Fitting a nanobody to an oily, basic patch

How does a small protein hold a surface that is greasy in one part and positively charged in another? The target is a MutS_I domain-containing protein from Desulfonema magnum. At the site studied, its Phe8, Pro9, Phe35, Phe57 and Leu66 offer oily surface, while Lys11 and Arg15 carry positive charge nearby. Strands and loops also expose backbone groups that can hydrogen bond. A binder must cover the oil, answer the charge and satisfy the backbone.

The target's sequence is: MLLTVPPFPVKLVTRYNELKQEAPDCVLLMQVGAFMQVMNDDARAVSEITGLKLQMFGDADDPVVLGGFPKSGMDKYVGRLVRAGRSVAIAPPG

The binder is a nanobody, numbered sequentially along the chain shown. Its three variable loops are CDR1, CDR2 and CDR3. At the start, Phe31 (CDR1) and Phe52 and Phe53 (CDR2) lie on the oily part, and Tyr99 (CDR3) sits over Lys11, Leu12 and Arg15.

The starting binder's sequence is: QVQLQESGGGLVQAGGSLRLSCAASGSISDFAPVGWYRQAPGKQREFVAISFFRQTQYAGSVKGRFTISRDNAKNTVYLQMNSLEPEDTAVYYCNVGDYDEDYWGQGTQVTVSA

Backbone model:
């Protein structure tokens, strides 16, 4: 199998998925530096609600869907998600 | 651990340009978010620009005038600042995120005279 995009770091995806298991019913925002990340189904939900642009990485058959925004935008994004009826979980830096 | 050192600041007249550099002491993952922040005297540090994979995002006050970029071969992040205004006067800080740590440089002074 040929990869058509650069591999996404396994550590970041693994950490996101582990944290998501602790809050499966929430949109999970994981902080990395001064940036908030959201992945996969949560990324799609945030994009649908807020217009956040997404990127895709990894295996073409099973890509990681990724979105993000600066932490300074947290109130805007969280406010929109809560108004849309979604619960939000925030994971601070490790 | 990563140490960050900003350079390229200085005194410039309004309308001028500066290019800031942020050199990292070690390898920065292409997937690590990198950014620039600034702090004017008596004000809180504010977001300027961030690069995350294939996306960039800017504060509204600098959009269209500033450009963030990366040179992965040199482990260096840049901020090209054009059409500078006195309101851009601040200490500019480089930021690199890691899932465990948040790294900041010492800052470089940019002063824009009328």
């Amino acid at each position: 199998m040929l990869l058509t995009v650069p591999p996404f770091p396994v550590k970041l995806v693994t950490r996101y998925n582990e944290l998501k298991q602790e809050a499966p019913d929430c949109v999970l925002l994981m902080q990395v530096g001064a940036f908030m990340q959201v992945m996969n189904d949560d990324a799609r939900a945030v994009s649908e609600i807020t217009g956040l642009k997404l990127q895709m990485f990894g295996d073409a058959d099973d890509p990681v869907v990724l979105g993000g925004f600066p932490k300074s935008g947290m109130d805007k994004y969280v406010g929109r998600l809560v108004r849309a009826g979604r619960s939000v979980a925030i994971a601070p830096p490790g | 651990q990563v140490q960050l050192q900003e350079s390229g600041g200085g005194l410039v007249q309004a309308g001028g340009s500066l290019r800031l550099s942020c050199a990292a002491s070690g390898s920065i993952s292409d997937f690590a978010p990198v950014g620039w922040y600034r702090q004017a005297p008596g004000k809180q540090r504010e977001f300027v620009a961030i690069s995350f994979f294939r996306q960039t995002q800017y504060a509204g006050s600098v959009k269209g005038r500033f450009t963030i970029s990366r040179d992965n071969a040199k482990n260096t992040v840049y901020l090209q600042m054009n059409s500078l205004e006195p309101e851009d006067t601040a200490v500019y800080y480089c930021n690199v995120g890691d899932y465990d740590e948040d790294y900041w440089g010492q800052g470089t002074q940019v002063t824009v005279s009328a």

Structures and outcomes alike are computed, not measured: each effect on binding is a prediction read from a model. Each step is tried on the current lead, the best design so far.

What does Phe53Leu do in CDR2? It is predicted to destabilize the complex, so the starting design remains the current lead. Phe53 rests on the target's Gln55 and Phe57, whereas the model cannot place Leu53 reliably. Leucine is still oily but has no aromatic ring, which may matter here, though an uncertain pose is thin evidence.

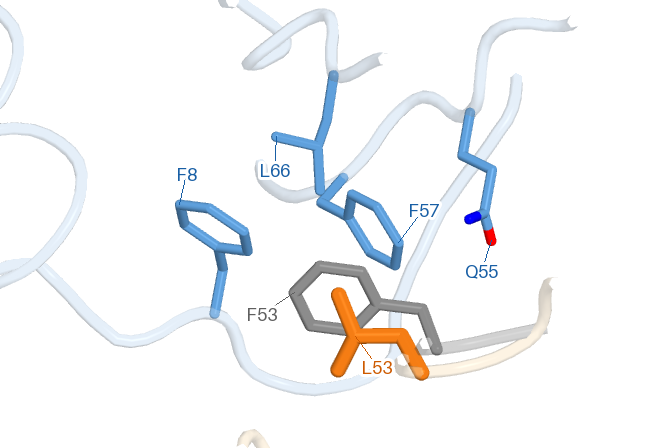
Phe53Leu, with the old side chain in gray, the new one in orange and the target's Phe8, Gln55, Phe57 and Leu66 in blue. Only one of the repeated predictions is pictured each time, with dashes for its possible hydrogen bonds; the text goes by what most predictions agree on, which may be fewer bonds.

What if CDR1 and CDR2 change together, through Phe31Asn/Phe53Tyr? The predicted stability hardly moves, and the current lead stays. Phe31 had covered target residues Pro6, Phe8, Pro9 and Phe57; Asn31 only grazes Pro6 and Pro7. Tyr53, meanwhile, reaches Phe8, Pro9, Phe57 and Leu66. The tyrosine's aromatic contacts may offset what the small, polar asparagine gives up.

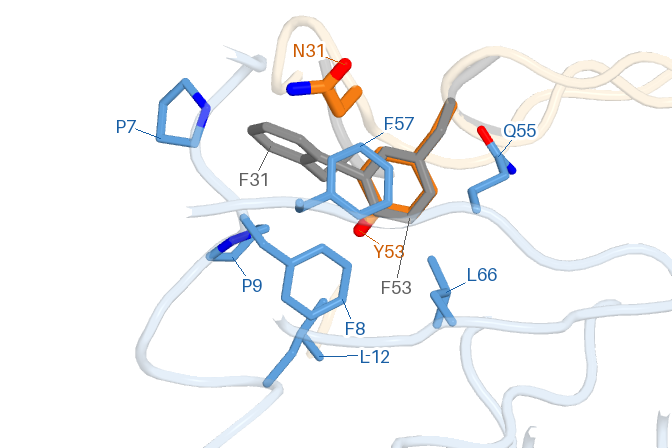
Phe53Tyr and Phe31Asn, with the target's Pro7, Phe8, Pro9, Leu12, Gln55, Phe57 and Leu66.

How does the complex respond to Arg54Glu/Asp100Asn, one substitution in CDR2 and one in CDR3? It is predicted to be strongly destabilized, and the lead is kept. Arg54 had made a hydrogen bond from its backbone to the target's Gln55, and Asp100 sat lightly by Arg15 and Gly94. Neither new residue is placed with confidence. The pair reverses one charge and removes another, which may hurt, but the blame cannot be divided.

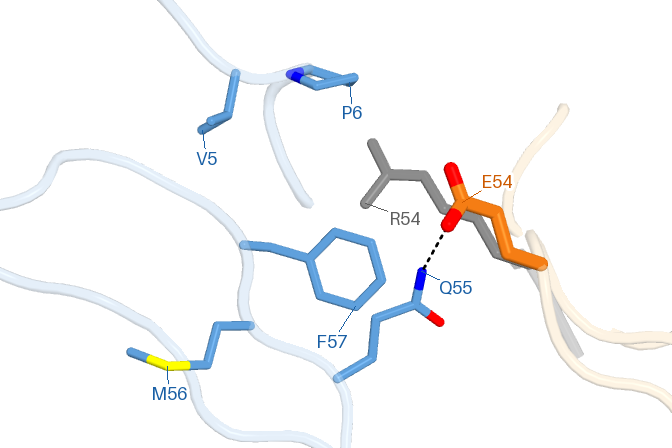
Arg54Glu, with the target's Val5, Pro6, Gln55, Met56 and Phe57.

Can CDR3 take Tyr99Glu/Asp100Gln? The prediction is for about the same stability, so nothing is carried forward. Tyr99 loses its place against Leu12 and Arg15, and its backbone hydrogen bond to Arg15 goes too. Glu99 instead forms a salt bridge with the target's Lys11, while Gln100 merely brushes Pro93 and Gly94. The new charge pairing plausibly compensates for the lost packing.

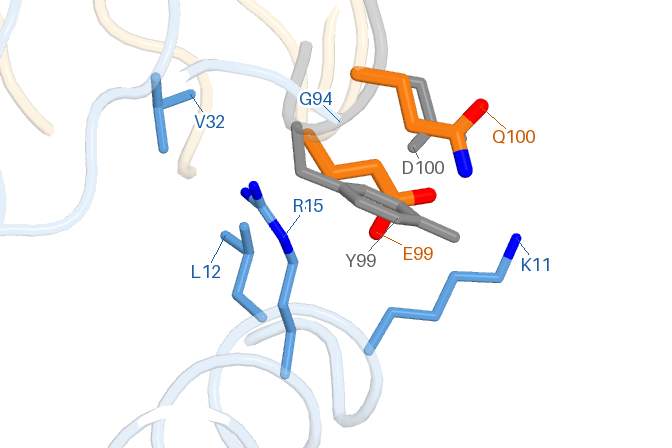
Tyr99Glu and Asp100Gln, with the target's Lys11, Leu12, Arg15, Val32 and Gly94.

What about a different CDR3 pair, Tyr99Leu/Asp102Glu? This is predicted to stabilize the complex, and it becomes the current lead. Leu99 keeps the contacts with Lys11, Leu12 and Arg15, adds Met30, and gains a backbone-to-backbone hydrogen bond with Gly94. Glu102 still sits on Gly33, as Asp102 did. An oily leucine suits Leu12 and Met30, but the two substitutions arrive together and share any credit.

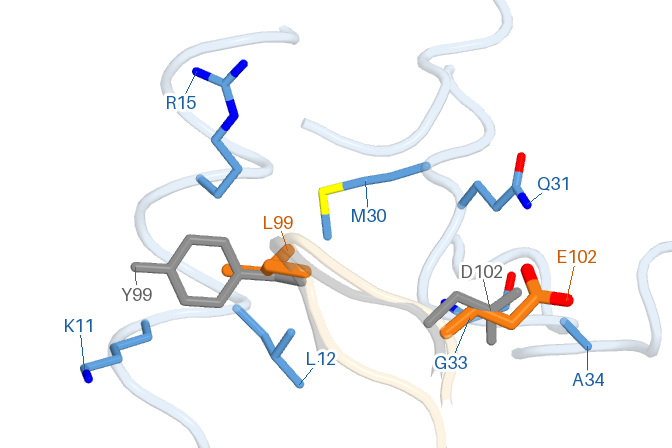
Tyr99Leu and Asp102Glu, with the target's Lys11, Leu12, Arg15, Met30, Gln31, Gly33 and Ala34.

Does the closest relative of leucine serve as well, in Leu99Ile? It is predicted to destabilize the complex strongly, and the lead does not change. Ile99 still touches Lys11, Leu12 and Arg15 but loses Met30 and the backbone bond with Gly94. Since the two side chains match in size and oiliness, the difference probably lies in shape: isoleucine branches closer to the backbone.

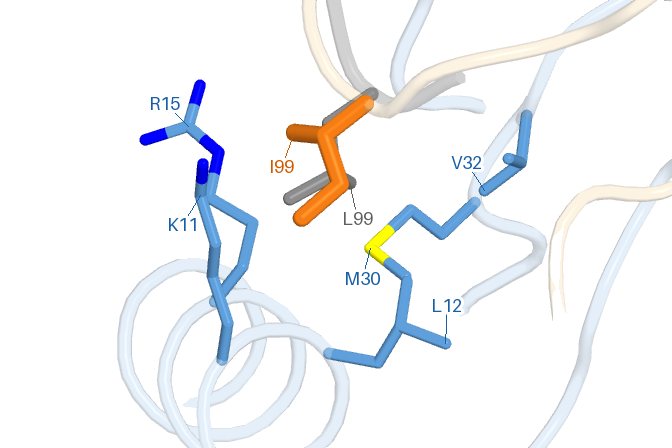
Leu99Ile, with the target's Lys11, Leu12, Arg15, Met30 and Val32.

What follows from Asn95Ile, near the beginning of CDR3? A large predicted destabilization, so the substitution is dropped. Asn95 makes only slight contact with the target's Ala34 and Phe35, and Ile95 has no reliable placement. Exchanging a polar side chain for an oily one may upset the loop itself, since so little direct contact was there to lose.

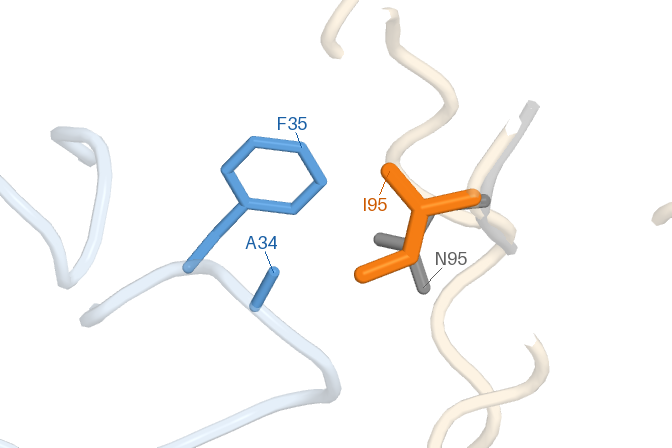
Asn95Ile, with the target's Ala34 and Phe35.

Would a longer, more flexible oily side chain fare differently, as in Asn95Met? No: the complex is again predicted to be strongly destabilized, and the current lead stands. Met95 is no better placed than Ile95 was. With two differently shaped oily residues giving the same result, the polarity of asparagine looks like the feature worth keeping.

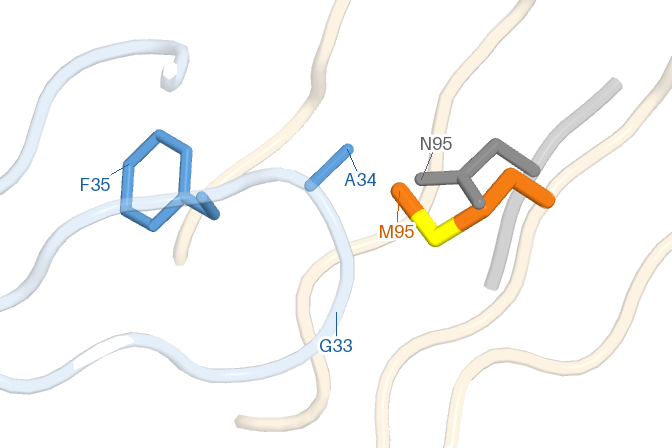
Asn95Met, with the target's Gly33, Ala34 and Phe35.

In CDR1, what does Pro33Asn change? It is predicted to stabilize the complex and becomes the new current lead. Pro33 had lain against Val32 and Phe35; the side chain of Asn33 instead hydrogen bonds to the backbone of Val32. Phe53 also shifts onto Pro9, Leu12 and Leu66, while Phe31 lets go of Pro9 and Phe57. The likeliest reason is that asparagine can satisfy a backbone group where proline's side chain cannot.

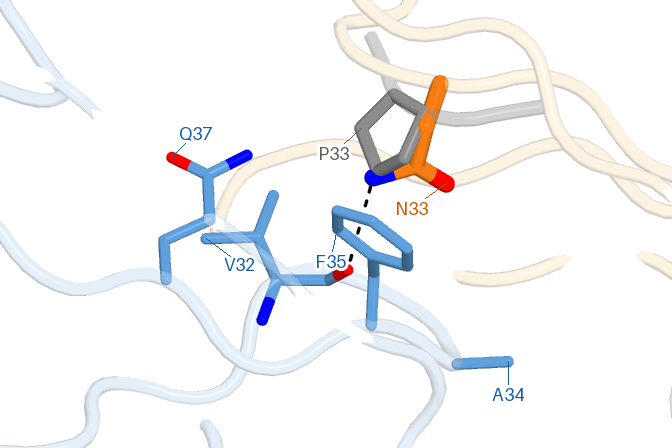
Pro33Asn, with the target's Val32, Ala34, Phe35 and Gln37.

How do two oily replacements perform in Phe31Leu/Ile50Leu, spanning CDR1 and CDR2? They are predicted to destabilize the complex strongly, leaving the lead in place. Leu31 gains Pro9, where Phe31 had no steady contact by now, and Leu50 still meets Phe35. Elsewhere, Asp100 loses its salt bridge with the target's Arg15. That lost charge pairing may contribute, though neither substitution can be singled out.

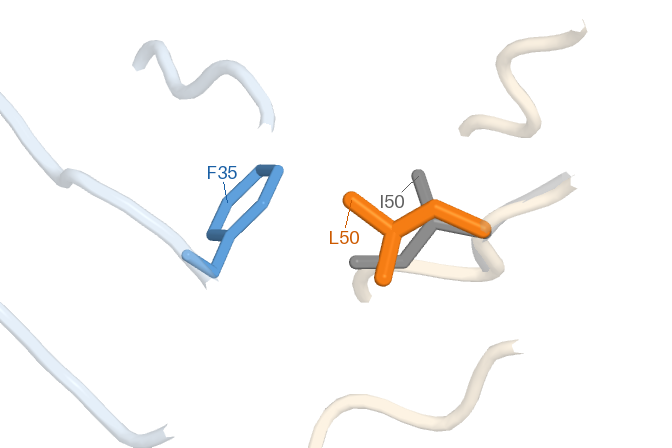
Ile50Leu, with the target's Phe35.

What happens with Phe52Leu/Gln57Trp, both in CDR2? Stability is predicted to fall sharply, and the pair is set aside. Leu52 keeps Phe35, Gly68 and the backbone hydrogen bond to Gln55, and even adds Gln37 and Leu66. Trp57, however, lies on Pro70 and no longer makes the side-chain hydrogen bond to the backbone of Gly68. Losing that polar contact is a reasonable suspect, not a proven one.

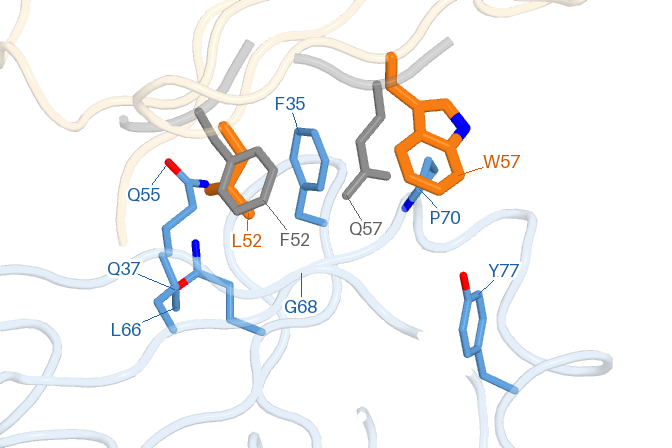
Phe52Leu and Gln57Trp, with the target's Phe35, Gln37, Gln55, Leu66, Gly68, Pro70 and Tyr77.

Is Gly97Asp/Glu102Asp tolerated in CDR3? The complex is predicted to be strongly destabilized, so the lead is unchanged. Gly97 had just skimmed the target's Gly33, and Glu102 had rested on Gly33 and Ala34; neither aspartate is confidently placed. Position 97 gains bulk and charge while position 102 loses length, and either could be at fault.

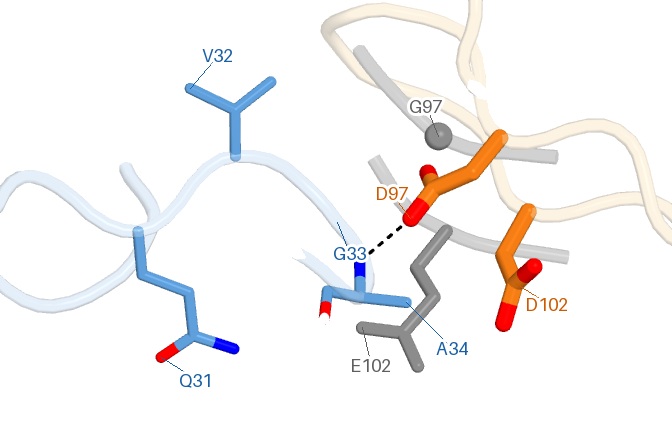
Glu102Asp and Gly97Asp, with the target's Gln31, Val32, Gly33 and Ala34.

Does CDR2 need an aromatic ring at position 52, or will Phe52Ile do? Predicted stability is about level, and the current lead is retained. Ile52 gives up Gly68 but holds Phe35 and the backbone hydrogen bond to Gln55. Another oily side chain seems enough to cover Phe35.

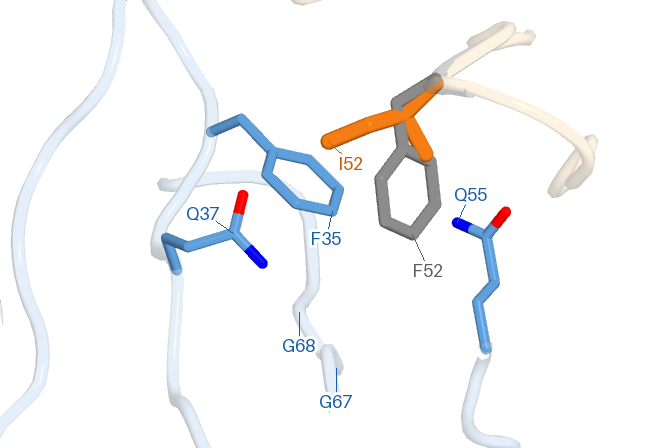
Phe52Ile, with the target's Phe35, Gln37, Gln55, Gly67 and Gly68.

What if the neighboring side chain is removed altogether, by Phe53Gly? The model predicts almost no change in stability, and the lead carries on. Phe53 had been covering Pro9, Leu12, Phe57 and Leu66, while Gly53 has only faint contact with Gln55 and Phe57. Such a loss of oily contact would normally be expected to cost something; the contacts do not explain why it does not.

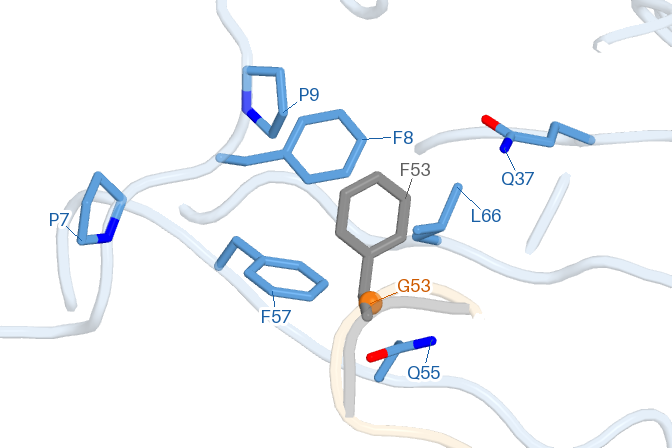
Phe53Gly, with the target's Pro7, Phe8, Pro9, Gln37, Gln55, Phe57 and Leu66.

Can an aromatic residue replace the charged one in Arg54Tyr, also in CDR2? It can at little predicted cost or benefit, so the lead remains. Tyr54 retains the backbone hydrogen bond to Gln55 and the contact with Phe57, but the side-chain bond to the backbone of Met56 disappears. The retained contacts may be sufficient.

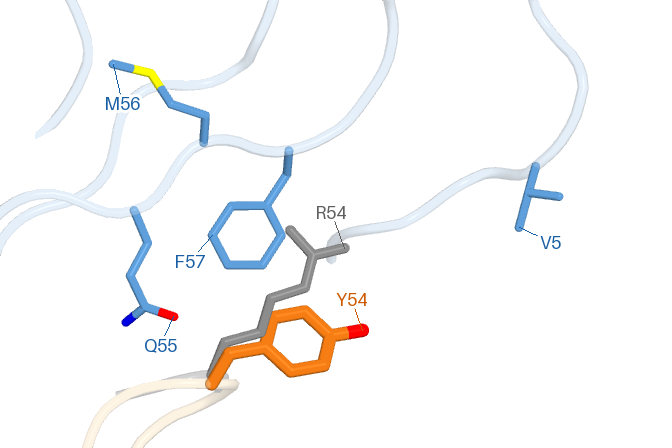
Arg54Tyr, with the target's Val5, Gln55, Met56 and Phe57.

What does Phe52Asp/Asp98Asn do, across CDR2 and CDR3? It is predicted to destabilize the complex strongly and goes no further. Phe52 had covered Phe35 and Gly68, and Asp98 had lightly met Leu12, Val32 and Gly33; neither replacement has a dependable pose. A charged aspartate is a poor match for oily Phe35, although the change at 98 may also count.

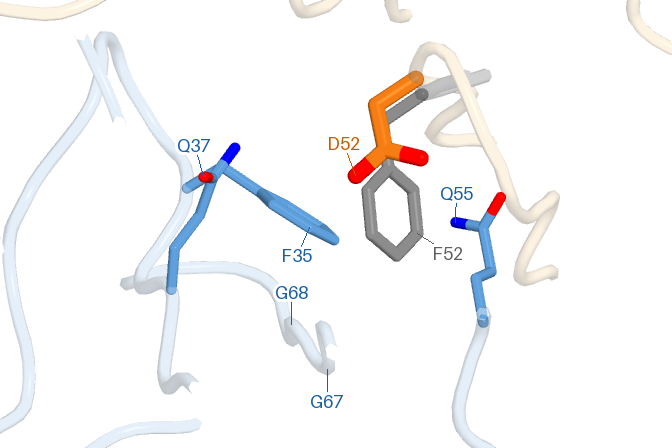
Phe52Asp, laid onto the earlier design's pose, with the target's Phe35, Gln37, Gln55, Gly67 and Gly68.

Does more oily surface help, as in the CDR2 pair Phe53Trp/Arg54Leu? The complex is predicted to be destabilized, and the lead holds. Trp53 spreads over Pro6, Pro7, Phe8, Gln55, Phe57 and Leu66, and Leu54 reaches Pro6 while keeping its backbone bond to Gln55. Yet Asp100 again loses its salt bridge with Arg15, which may outweigh the added packing.

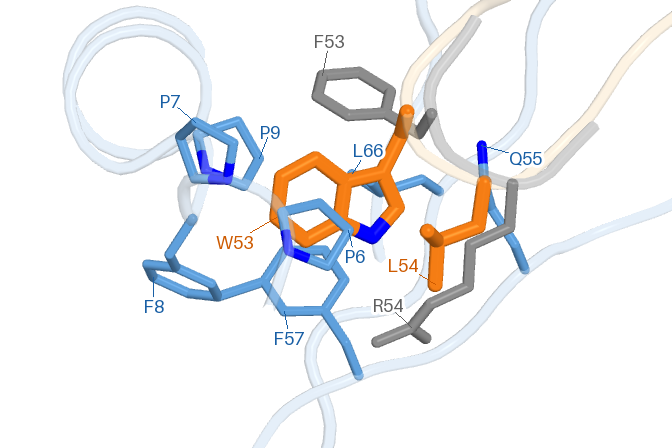
Phe53Trp and Arg54Leu, with the target's Pro6, Pro7, Phe8, Pro9, Gln55, Phe57 and Leu66.

Back in CDR1, what does Asn33Ala reveal? A strong predicted destabilization, so asparagine stays in the lead. Ala33 touches Phe35 but cannot make the side-chain hydrogen bond to the backbone of Val32. Asp100 also loses its contacts with Arg15 and Gly94. Missing polar contacts are the likely cause, in keeping with the gain when asparagine replaced proline.

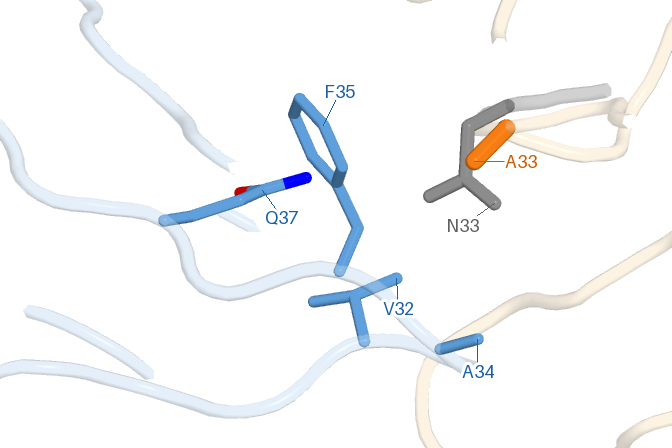
Asn33Ala, with the target's Val32, Ala34, Phe35 and Gln37.

Finally, what does Ile50Thr do in CDR2? It is predicted to stabilize the complex and becomes the current lead. Thr50 still lies against Phe35, and Asn33 now does too, while Tyr37 in the framework loses its contacts with Ala34. Threonine is more polar than isoleucine, which may suit this spot, but the contacts only partly account for the gain.

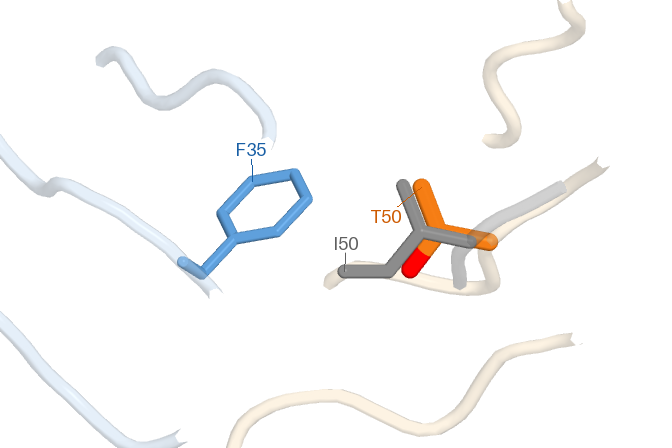
Ile50Thr, with the target's Phe35.

This last lead is the best design overall. It carries Pro33Asn, Ile50Thr, Tyr99Leu and Asp102Glu, and is predicted to form a far more stable complex than the starting design.

The final binder's sequence is: QVQLQESGGGLVQAGGSLRLSCAASGSISDFANVGWYRQAPGKQREFVATSFFRQTQYAGSVKGRFTISRDNAKNTVYLQMNSLEPEDTAVYYCNVGDLDEEYWGQGTQVTVSA

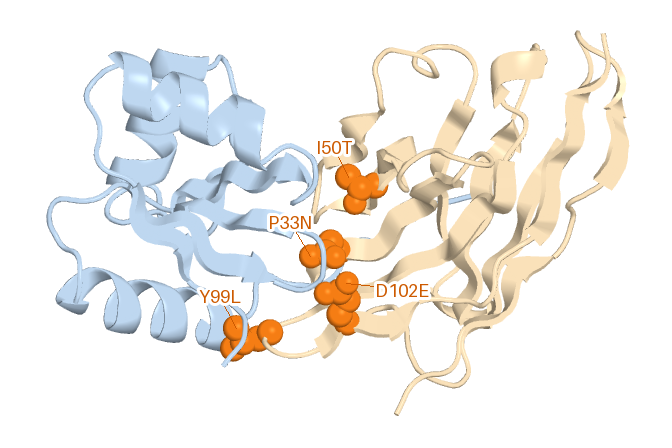
The whole final complex, with the target in pale blue, the binder in pale orange and the side chains that differ from the start as orange spheres.

What, then, does this target want from a binder? The predictions favor a polar side chain at position 33 that hydrogen bonds to the backbone of Val32: asparagine beats both proline and alanine. At 50, threonine against Phe35 is preferred to isoleucine. At 52 an oily residue is favored, with phenylalanine and isoleucine about equal; aspartate fared badly, but only alongside another change. Position 53 follows no simple rule, since glycine was tolerated and leucine was not, in different leads. Position 54 accepts arginine or tyrosine, and glutamine at 57 is worth keeping for its bond to the backbone of Gly68.

In CDR3, leucine at 99 is favored over isoleucine, while its advantage over tyrosine was seen only together with glutamate at 102. Acidic residues suit the basic patch: in the final model, Asp98 pairs with Lys11 and Asp100 with Arg15. The predictions advise against oily residues at 95, and suggest caution with charge at 97, with shortening 102, and with any change that costs Asp100 its partner.